Side-chain changes in a nanobody against a Tenacibaculum protein

The target was the secretion system C-terminal sorting domain-containing protein from Tenacibaculum.

Target sequence: MVLSAFGVVIIENCACDATLSVGGGVLTKQKSPKLYQNIPNPFSSTSTIKYFLPHDINSAYMIFTNTVGKIISKINLEDRGEVELNINSDKLPVGVYHNTLIINNKKVDSKRMIIK

Starting nanobody, numbered sequentially: QVQLQESGGGLVQAGGSLRLSCAASGRISSTFPMGWFRQAPGKEREFVTAISYSGLITNYADSVKGRFTISRDNAKNTAYLQMNSLKPEDTAVYYCAGGELVDYRTRRFYRYWGQGTQVTVSS

Computed backbone of the complex, before any changes:
């Protein structure tokens, strides 16, 4: 939460884009969390997931699930700012998977990833 | 409870290869990462590599990238560390680690540790 000299307060939550200043006040707020589609997608061996995590969150992790929703991997995300995560599918069956970003124990976004 | 047992350490000439194994006994979950740390004489224990349960996520210390490869066989609950192009600076006790989360370079995210296996690389 950032206060300006004009007394305008912008309060962000995880489910929406941040809005900047109202009226004559100017507030700088941290960017909202962002999960990008893995590239390449589909992929056959390696792919990269990019994401952004603001500094003002308590916890973040990513869950990887198969088509029936079974968790096949779960990782804690300690880094903040712009981050890249490299993934390798050599041991996984071809098919459709999802990677889900969870912040402060709430689902923020999910992307479909396709292993060919 | 989970117990980890390393094997495969030994003496090898610089440029050589070794393969370490870490067998996990007990019940492990589908979110059980495994990894390797090492401790050289007079140094702090440092991260080497880790792998998620499915193998989807791997992470390597910069000093070993391209030379070391982690893998696992979940039917045997065993992780492997293939170490190629070994250097004298790789000399250390190598510890297997396991726990609830992967992709962390700190010891605090690993609940379970093996007793260590000595790797010595002579010049």
């Amino acid at each position: 939460m950032v206060l300006s000299a004009f007394g305008v307060v912008i309060i962000e939550n995880c489910a929406c884009d941040a809005t900047l200043s109202v009226g004559g006040g100017v507030l700088t707020k941290q960017k909202s969390p962002k999960l990008y589609q893995n590239i390449p997608n589909p992929f056959s061996s390696t792919s990269t997931i990019k994401y952004f995590l603001p500094h003002d969150i308590n916890s973040a992790y990513m869950i990887f699930t198969n088509t029936v929703g079974k968790i096949i991997s779960k990782i804690n995300l300690e880094d903040r700012g712009e981050v890249e995560l490299n993934i390798n599918s050599d041991k996984l069956p071809v098919g459709v998977y999802h990677n889900t970003l969870i912040i402060n124990n709430k689902k923020v976004d999910s992307k479909r990833m396709i292993i060919k | 409870q989970v117990q980890l047992q390393e094997s495969g350490g030994g003496l090898v000439q610089a440029g050589g290869s070794l393969r370490l194994s870490c067998a996990a006994s007990g019940r492990i979950s589908s979110t059980f990462p495994m990894g390797w740390f090492r401790q050289a004489p007079g140094k702090e224990r440092e991260f080497v590599t880790a792998i998620s349960y499915s193998g989807l996520i791997t992470n390597y210390a910069d000093s070993v990238k391209g030379r070391f490869t982690i893998s696992r066989d979940n039917a045997k609950n065993t992780a492997y560390l293939q170490m190629n192009s070994l250097k004298p600076e790789d000399t250390a006790v190598y510890y297997c680690a396991g726990g609830e989360l992967v992709d962390y370079r700190t010891r605090r995210f690993y609940r379970y540790w093996g007793q260590g296996t000595q790797v010595t690389v002579s010049s």

All structures and binding effects described here were computed, not measured.

The first variant was T31H/I57F. Binder T31, in CDR1, had rested against target K74, and binder I57, in CDR2, against target F64, I75 and L85. Computationally, the variant bound less well than the starting template. No reliable pose emerged, and neither change could be singled out.

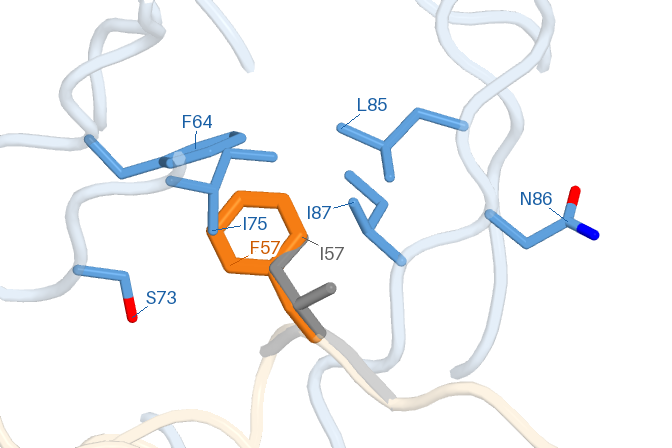
I57F overlaid on the template pose, with the old side chain gray, the new one orange and target residues, including F64, I75 and L85, blue. Only one of the repeated predictions is pictured each time, with dashes for its possible hydrogen bonds; some don't hold up in repeat predictions, and the text doesn't count them.

L56K/Y104W replaced binder L56 (CDR2), which contacted target F64, I87, L92 and M113 and the N88 backbone, and binder Y104 (CDR3), which grazed target A60, N76 and E78. The variant showed poorer predicted binding. Its placement was uncertain, possibly because lysine brought charge into a hydrophobic patch.

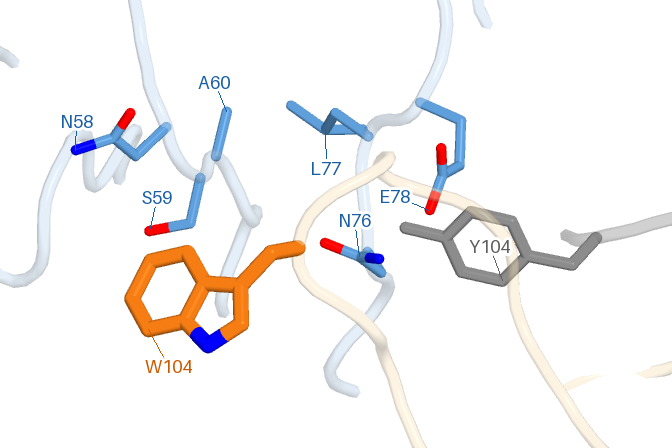
Y104W overlaid on the template pose near target A60, N76 and E78.

Y104R changed that lightly engaged tyrosine alone. With it in place, modelled binding was weaker than the template's. No dependable pose was found, and the tyrosine's sparse contacts did not explain the loss.

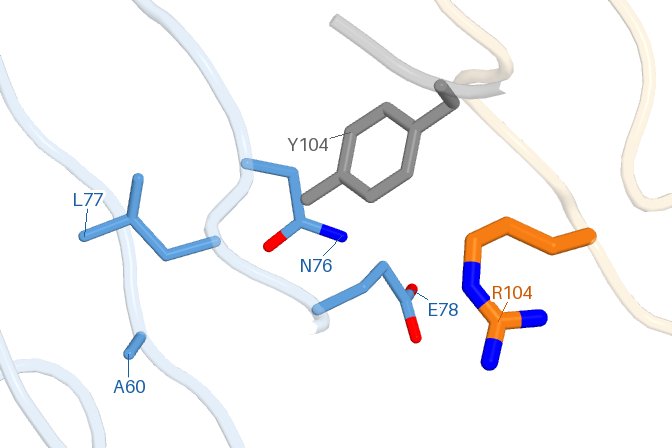
Y104R overlaid on the template pose near target N76 and E78.

S30T altered a CDR1 serine hydrogen-bonded to the backbone of target I71. The change left predicted affinity about the same and was not kept. Threonine only brushed target I71 and I72, suggesting that the bond contributed little here.

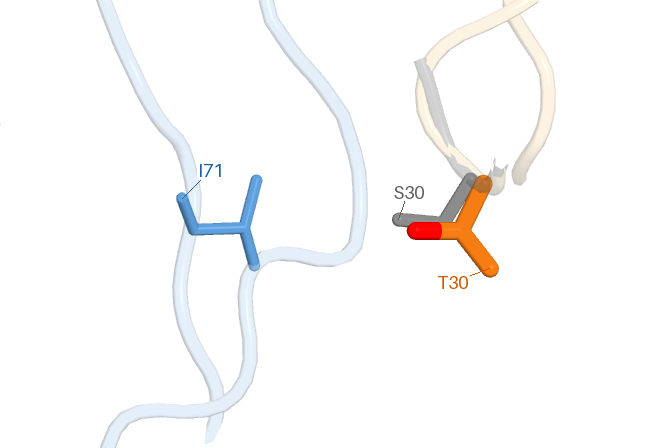
S30T beside target I71, with the template overlaid on the new pose.

V102L lengthened a CDR3 residue that had skimmed target I75 and N76. Computationally, this binder bound far better, and it became the template. In a shifted pose, L102 lay against target I75 and formed backbone-to-backbone hydrogen bonds with K74 and N76. Target N76 also gained a hydrogen bond from binder D103 and contact with binder F109. Leucine's longer reach probably helped seat the loop along this target strand.

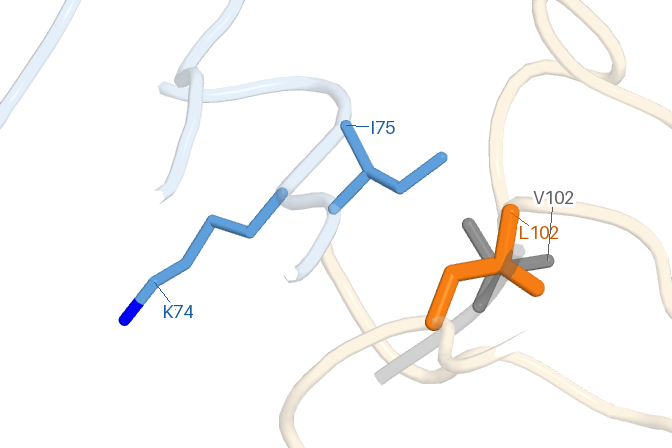
V102L beside target K74 and I75.

L56I/L102P changed the leucines on the target's F64 patch and K74–N76 strand, respectively. The variant showed much poorer predicted binding and had no reliable pose. Proline lacks an amide hydrogen and may have disrupted backbone pairing, although isoleucine could also have contributed.

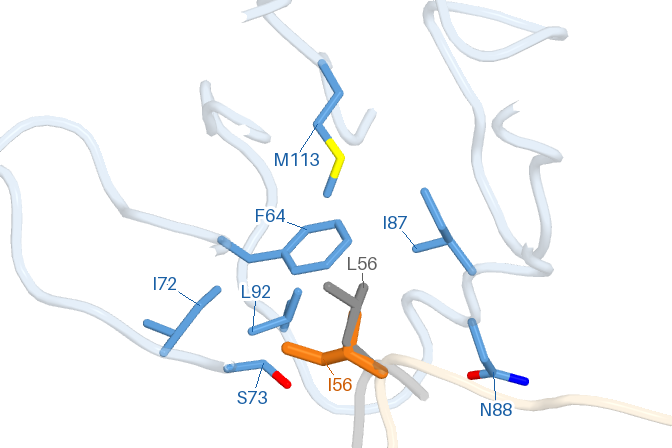
L56I among target F64, I87, L92 and M113.

T31F replaced a threonine that now leaned on target I71. With it in place, modelled binding was far weaker. The binder could not be placed with confidence, leaving the cause unclear.

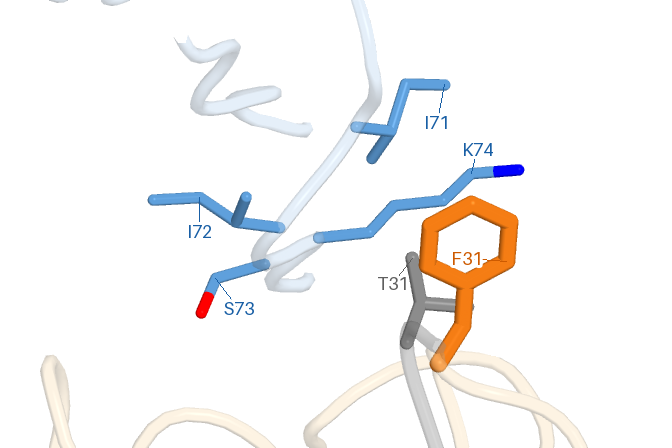
T31F beside target I71 through K74.

S52A/L102G removed the CDR2 hydroxyl bonded to target S73 and the side chain covering target I75. Together, the changes sharply decreased predicted affinity. The pose was unresolved; either lost contact, or glycine's flexibility, could have been responsible.

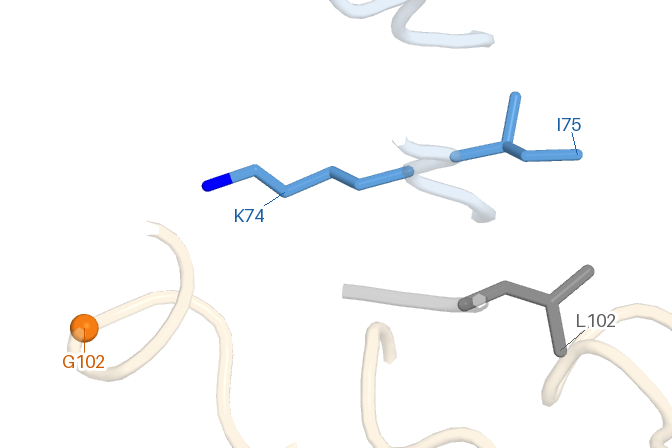
L102G overlaid on the template pose beside target K74 and I75.

T31W/R105P replaced the threonine on target I71 and a CDR3 arginine salt-bridged to target E78 and D79. Computationally, this binder far outperformed the template and replaced it. W31 spread across target I71, S73 and K74, P105 made no lasting contact, and binder E100 gained a salt bridge to target K74. Broader packing or a stiffer CDR3 may have helped, but the changes were not separated, and T31F suggested that an aromatic ring alone was insufficient.

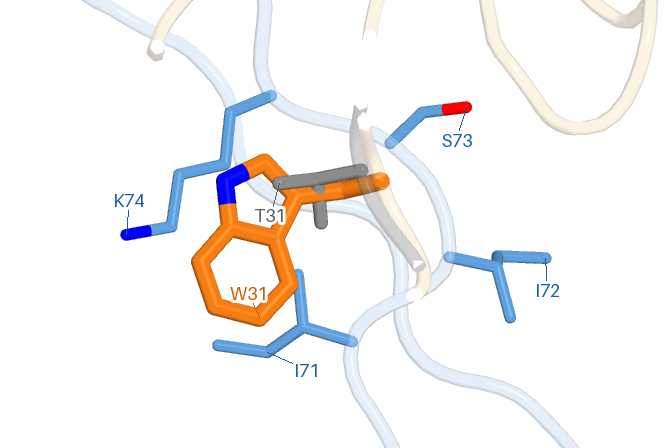
T31W beside target I71, S73 and K74.

L101M/F109L altered CDR3, where L101 touched target Y61, K74 and N76, and F109 touched target N76. The variant showed essentially unchanged predicted binding, and the template stayed. Both new residues kept the same partners, suggesting some tolerance for other hydrophobic shapes.

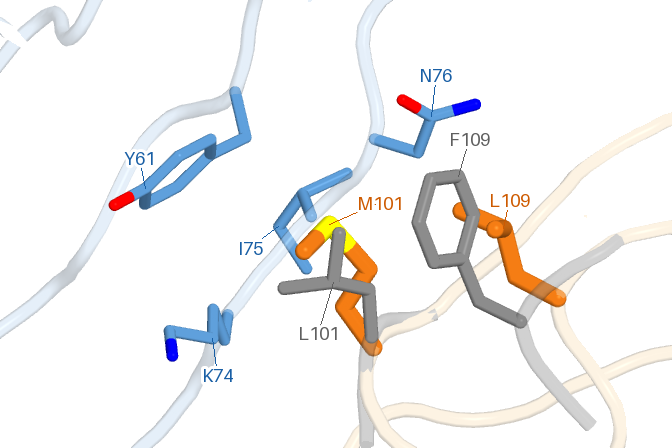
L101M/F109L near target Y61, K74 and N76.

G55H/L102V changed a CDR2 glycine that grazed target N88 and reverted the leucine paired with the target's K74–N76 strand. With both in place, modelled binding was much weaker. H55 reached target K91, but V102 lost the backbone bonds and binder S54 lost contact with target L92. Given the earlier V102L result, the reversion probably contributed.

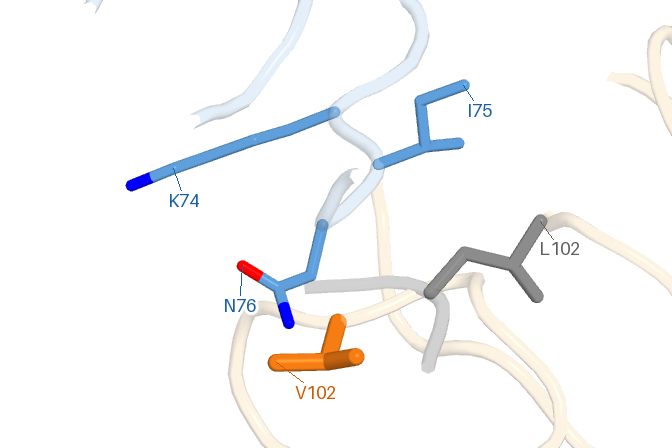
L102V beside target K74, I75 and N76.

S30I/L102W replaced the same leucine and the serine that met target K70 and the I71 backbone. The pair greatly decreased predicted affinity. I30 had no stable contact, while W102 held target I75 and N76 but lost the K74 backbone bond. Binder Y104 gained hydrogen bonds to the target backbone at N76, E78 and E84, yet binder S54, E100 and L101 lost target L92, K74 and Y61, respectively. These losses apparently outweighed the new bonds.

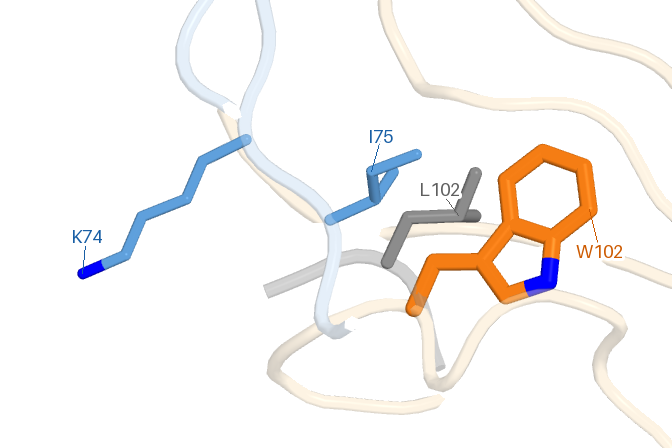
L102W beside target K74 and I75.

I57M/F109W changed the isoleucine lying against target F64, I75, L85 and I87 and the phenylalanine on target N76. Computationally, this binder bound far less well than the template. No trustworthy pose resulted; methionine's flexibility or tryptophan's bulk may have been costly.

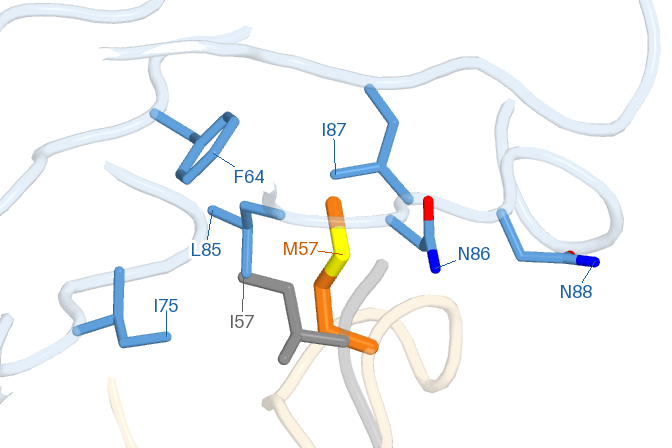
I57M overlaid on the template pose near target F64, I75 and L85.

L56F/Y104R replaced the leucine on target F64, I87 and L92 and the tyrosine now skimming target I75, E78 and L85. The variant showed much poorer predicted binding, without a settled pose. Y104R had already been unfavorable alone, so crowding by phenylalanine remained only a possibility.

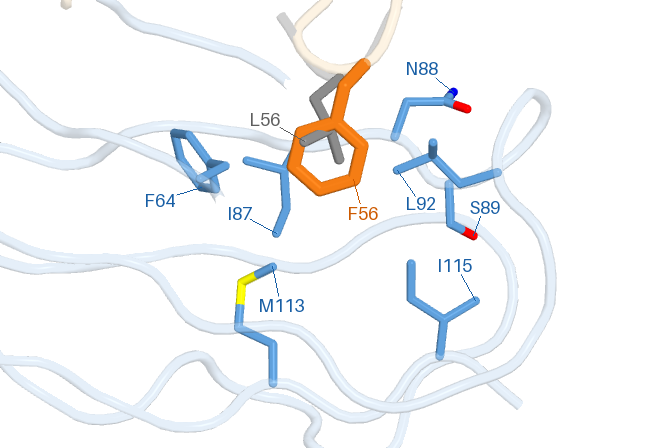
L56F among target F64, I87 and L92.

L56R changed only that leucine on the F64 patch. With arginine in place, modelled binding was far weaker. The pose was uncertain, but as with the lysine variant, the result suggested that this nonpolar surface disfavored positive charge.

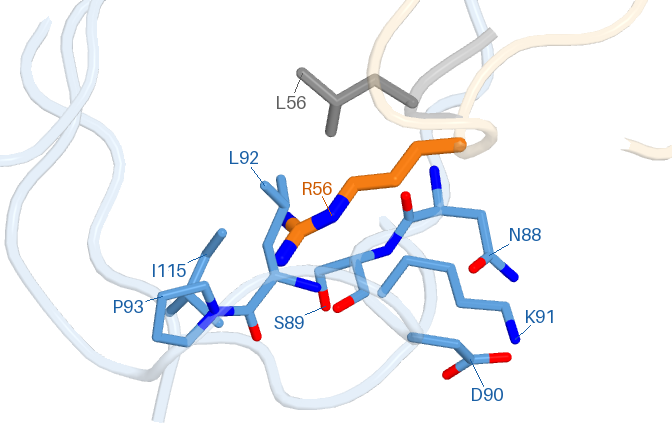
L56R overlaid on the template pose near target N88, K91 and L92.

L102R replaced the leucine covering target I75. The change strongly decreased predicted affinity. No reliable placement emerged; a long, charged side chain probably suited this hydrophobic contact poorly.

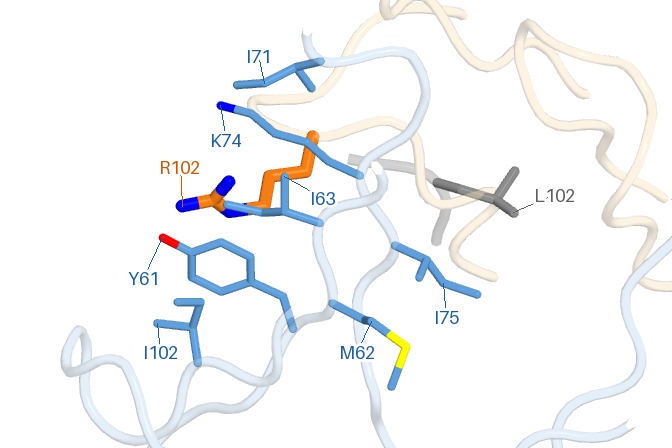
L102R overlaid on the template pose near target Y61, K74 and I75.

I57V/F109Y shortened the isoleucine on target F64, I75, L85 and I87 and added a hydroxyl to the ring on target N76. Computationally, this binder bound better and became the template. V57 retained only target I75 and L85, and Y109 still lay against target N76. The contacts did not explain the gain, and neither change was tested alone.

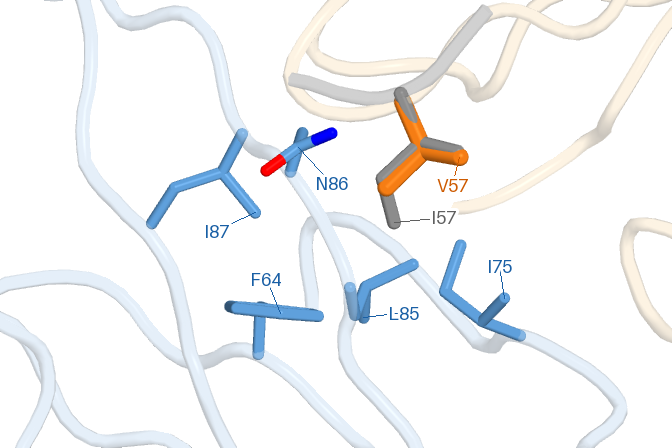
I57V near target F64, I75, L85 and I87.

The best design overall carried T31W/I57V/V102L/R105P/F109Y and was predicted to bind far better than the starting nanobody.

Final sequence: QVQLQESGGGLVQAGGSLRLSCAASGRISSWFPMGWFRQAPGKEREFVTAISYSGLVTNYADSVKGRFTISRDNAKNTAYLQMNSLKPEDTAVYYCAGGELLDYPTRRYYRYWGQGTQVTVSS

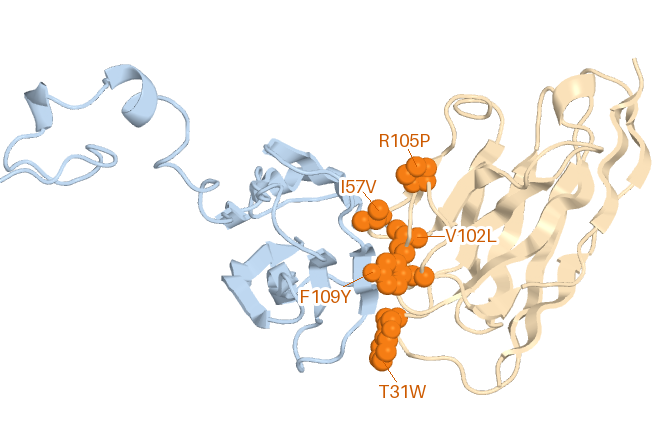
The final complex, with the target pale blue, the binder pale orange and side chains differing from the start as orange spheres.

The predictions favored a binder that combined hydrophobic packing with hydrogen bonds to the target backbone. The clearest preferences were for leucine at binder position 102, along target K74–N76, and at binder position 56, on target F64, I87, L92 and M113. They also favored W31 together with P105, and a small branched V57 together with an aromatic Y109. In the final model, these were supported by binder S52 and S54 hydrogen-bonding to target S73, hydrophobic binder L101 on target Y61, and salt bridges from binder E100 and R108 to target K74 and E78, respectively.

The predictions disfavored arginine at binder positions 56, 102 and 104, and phenylalanine at 31. Every other replacement of L56 or L102, even a hydrophobic one, also accompanied weaker predicted binding, although always alongside a second change.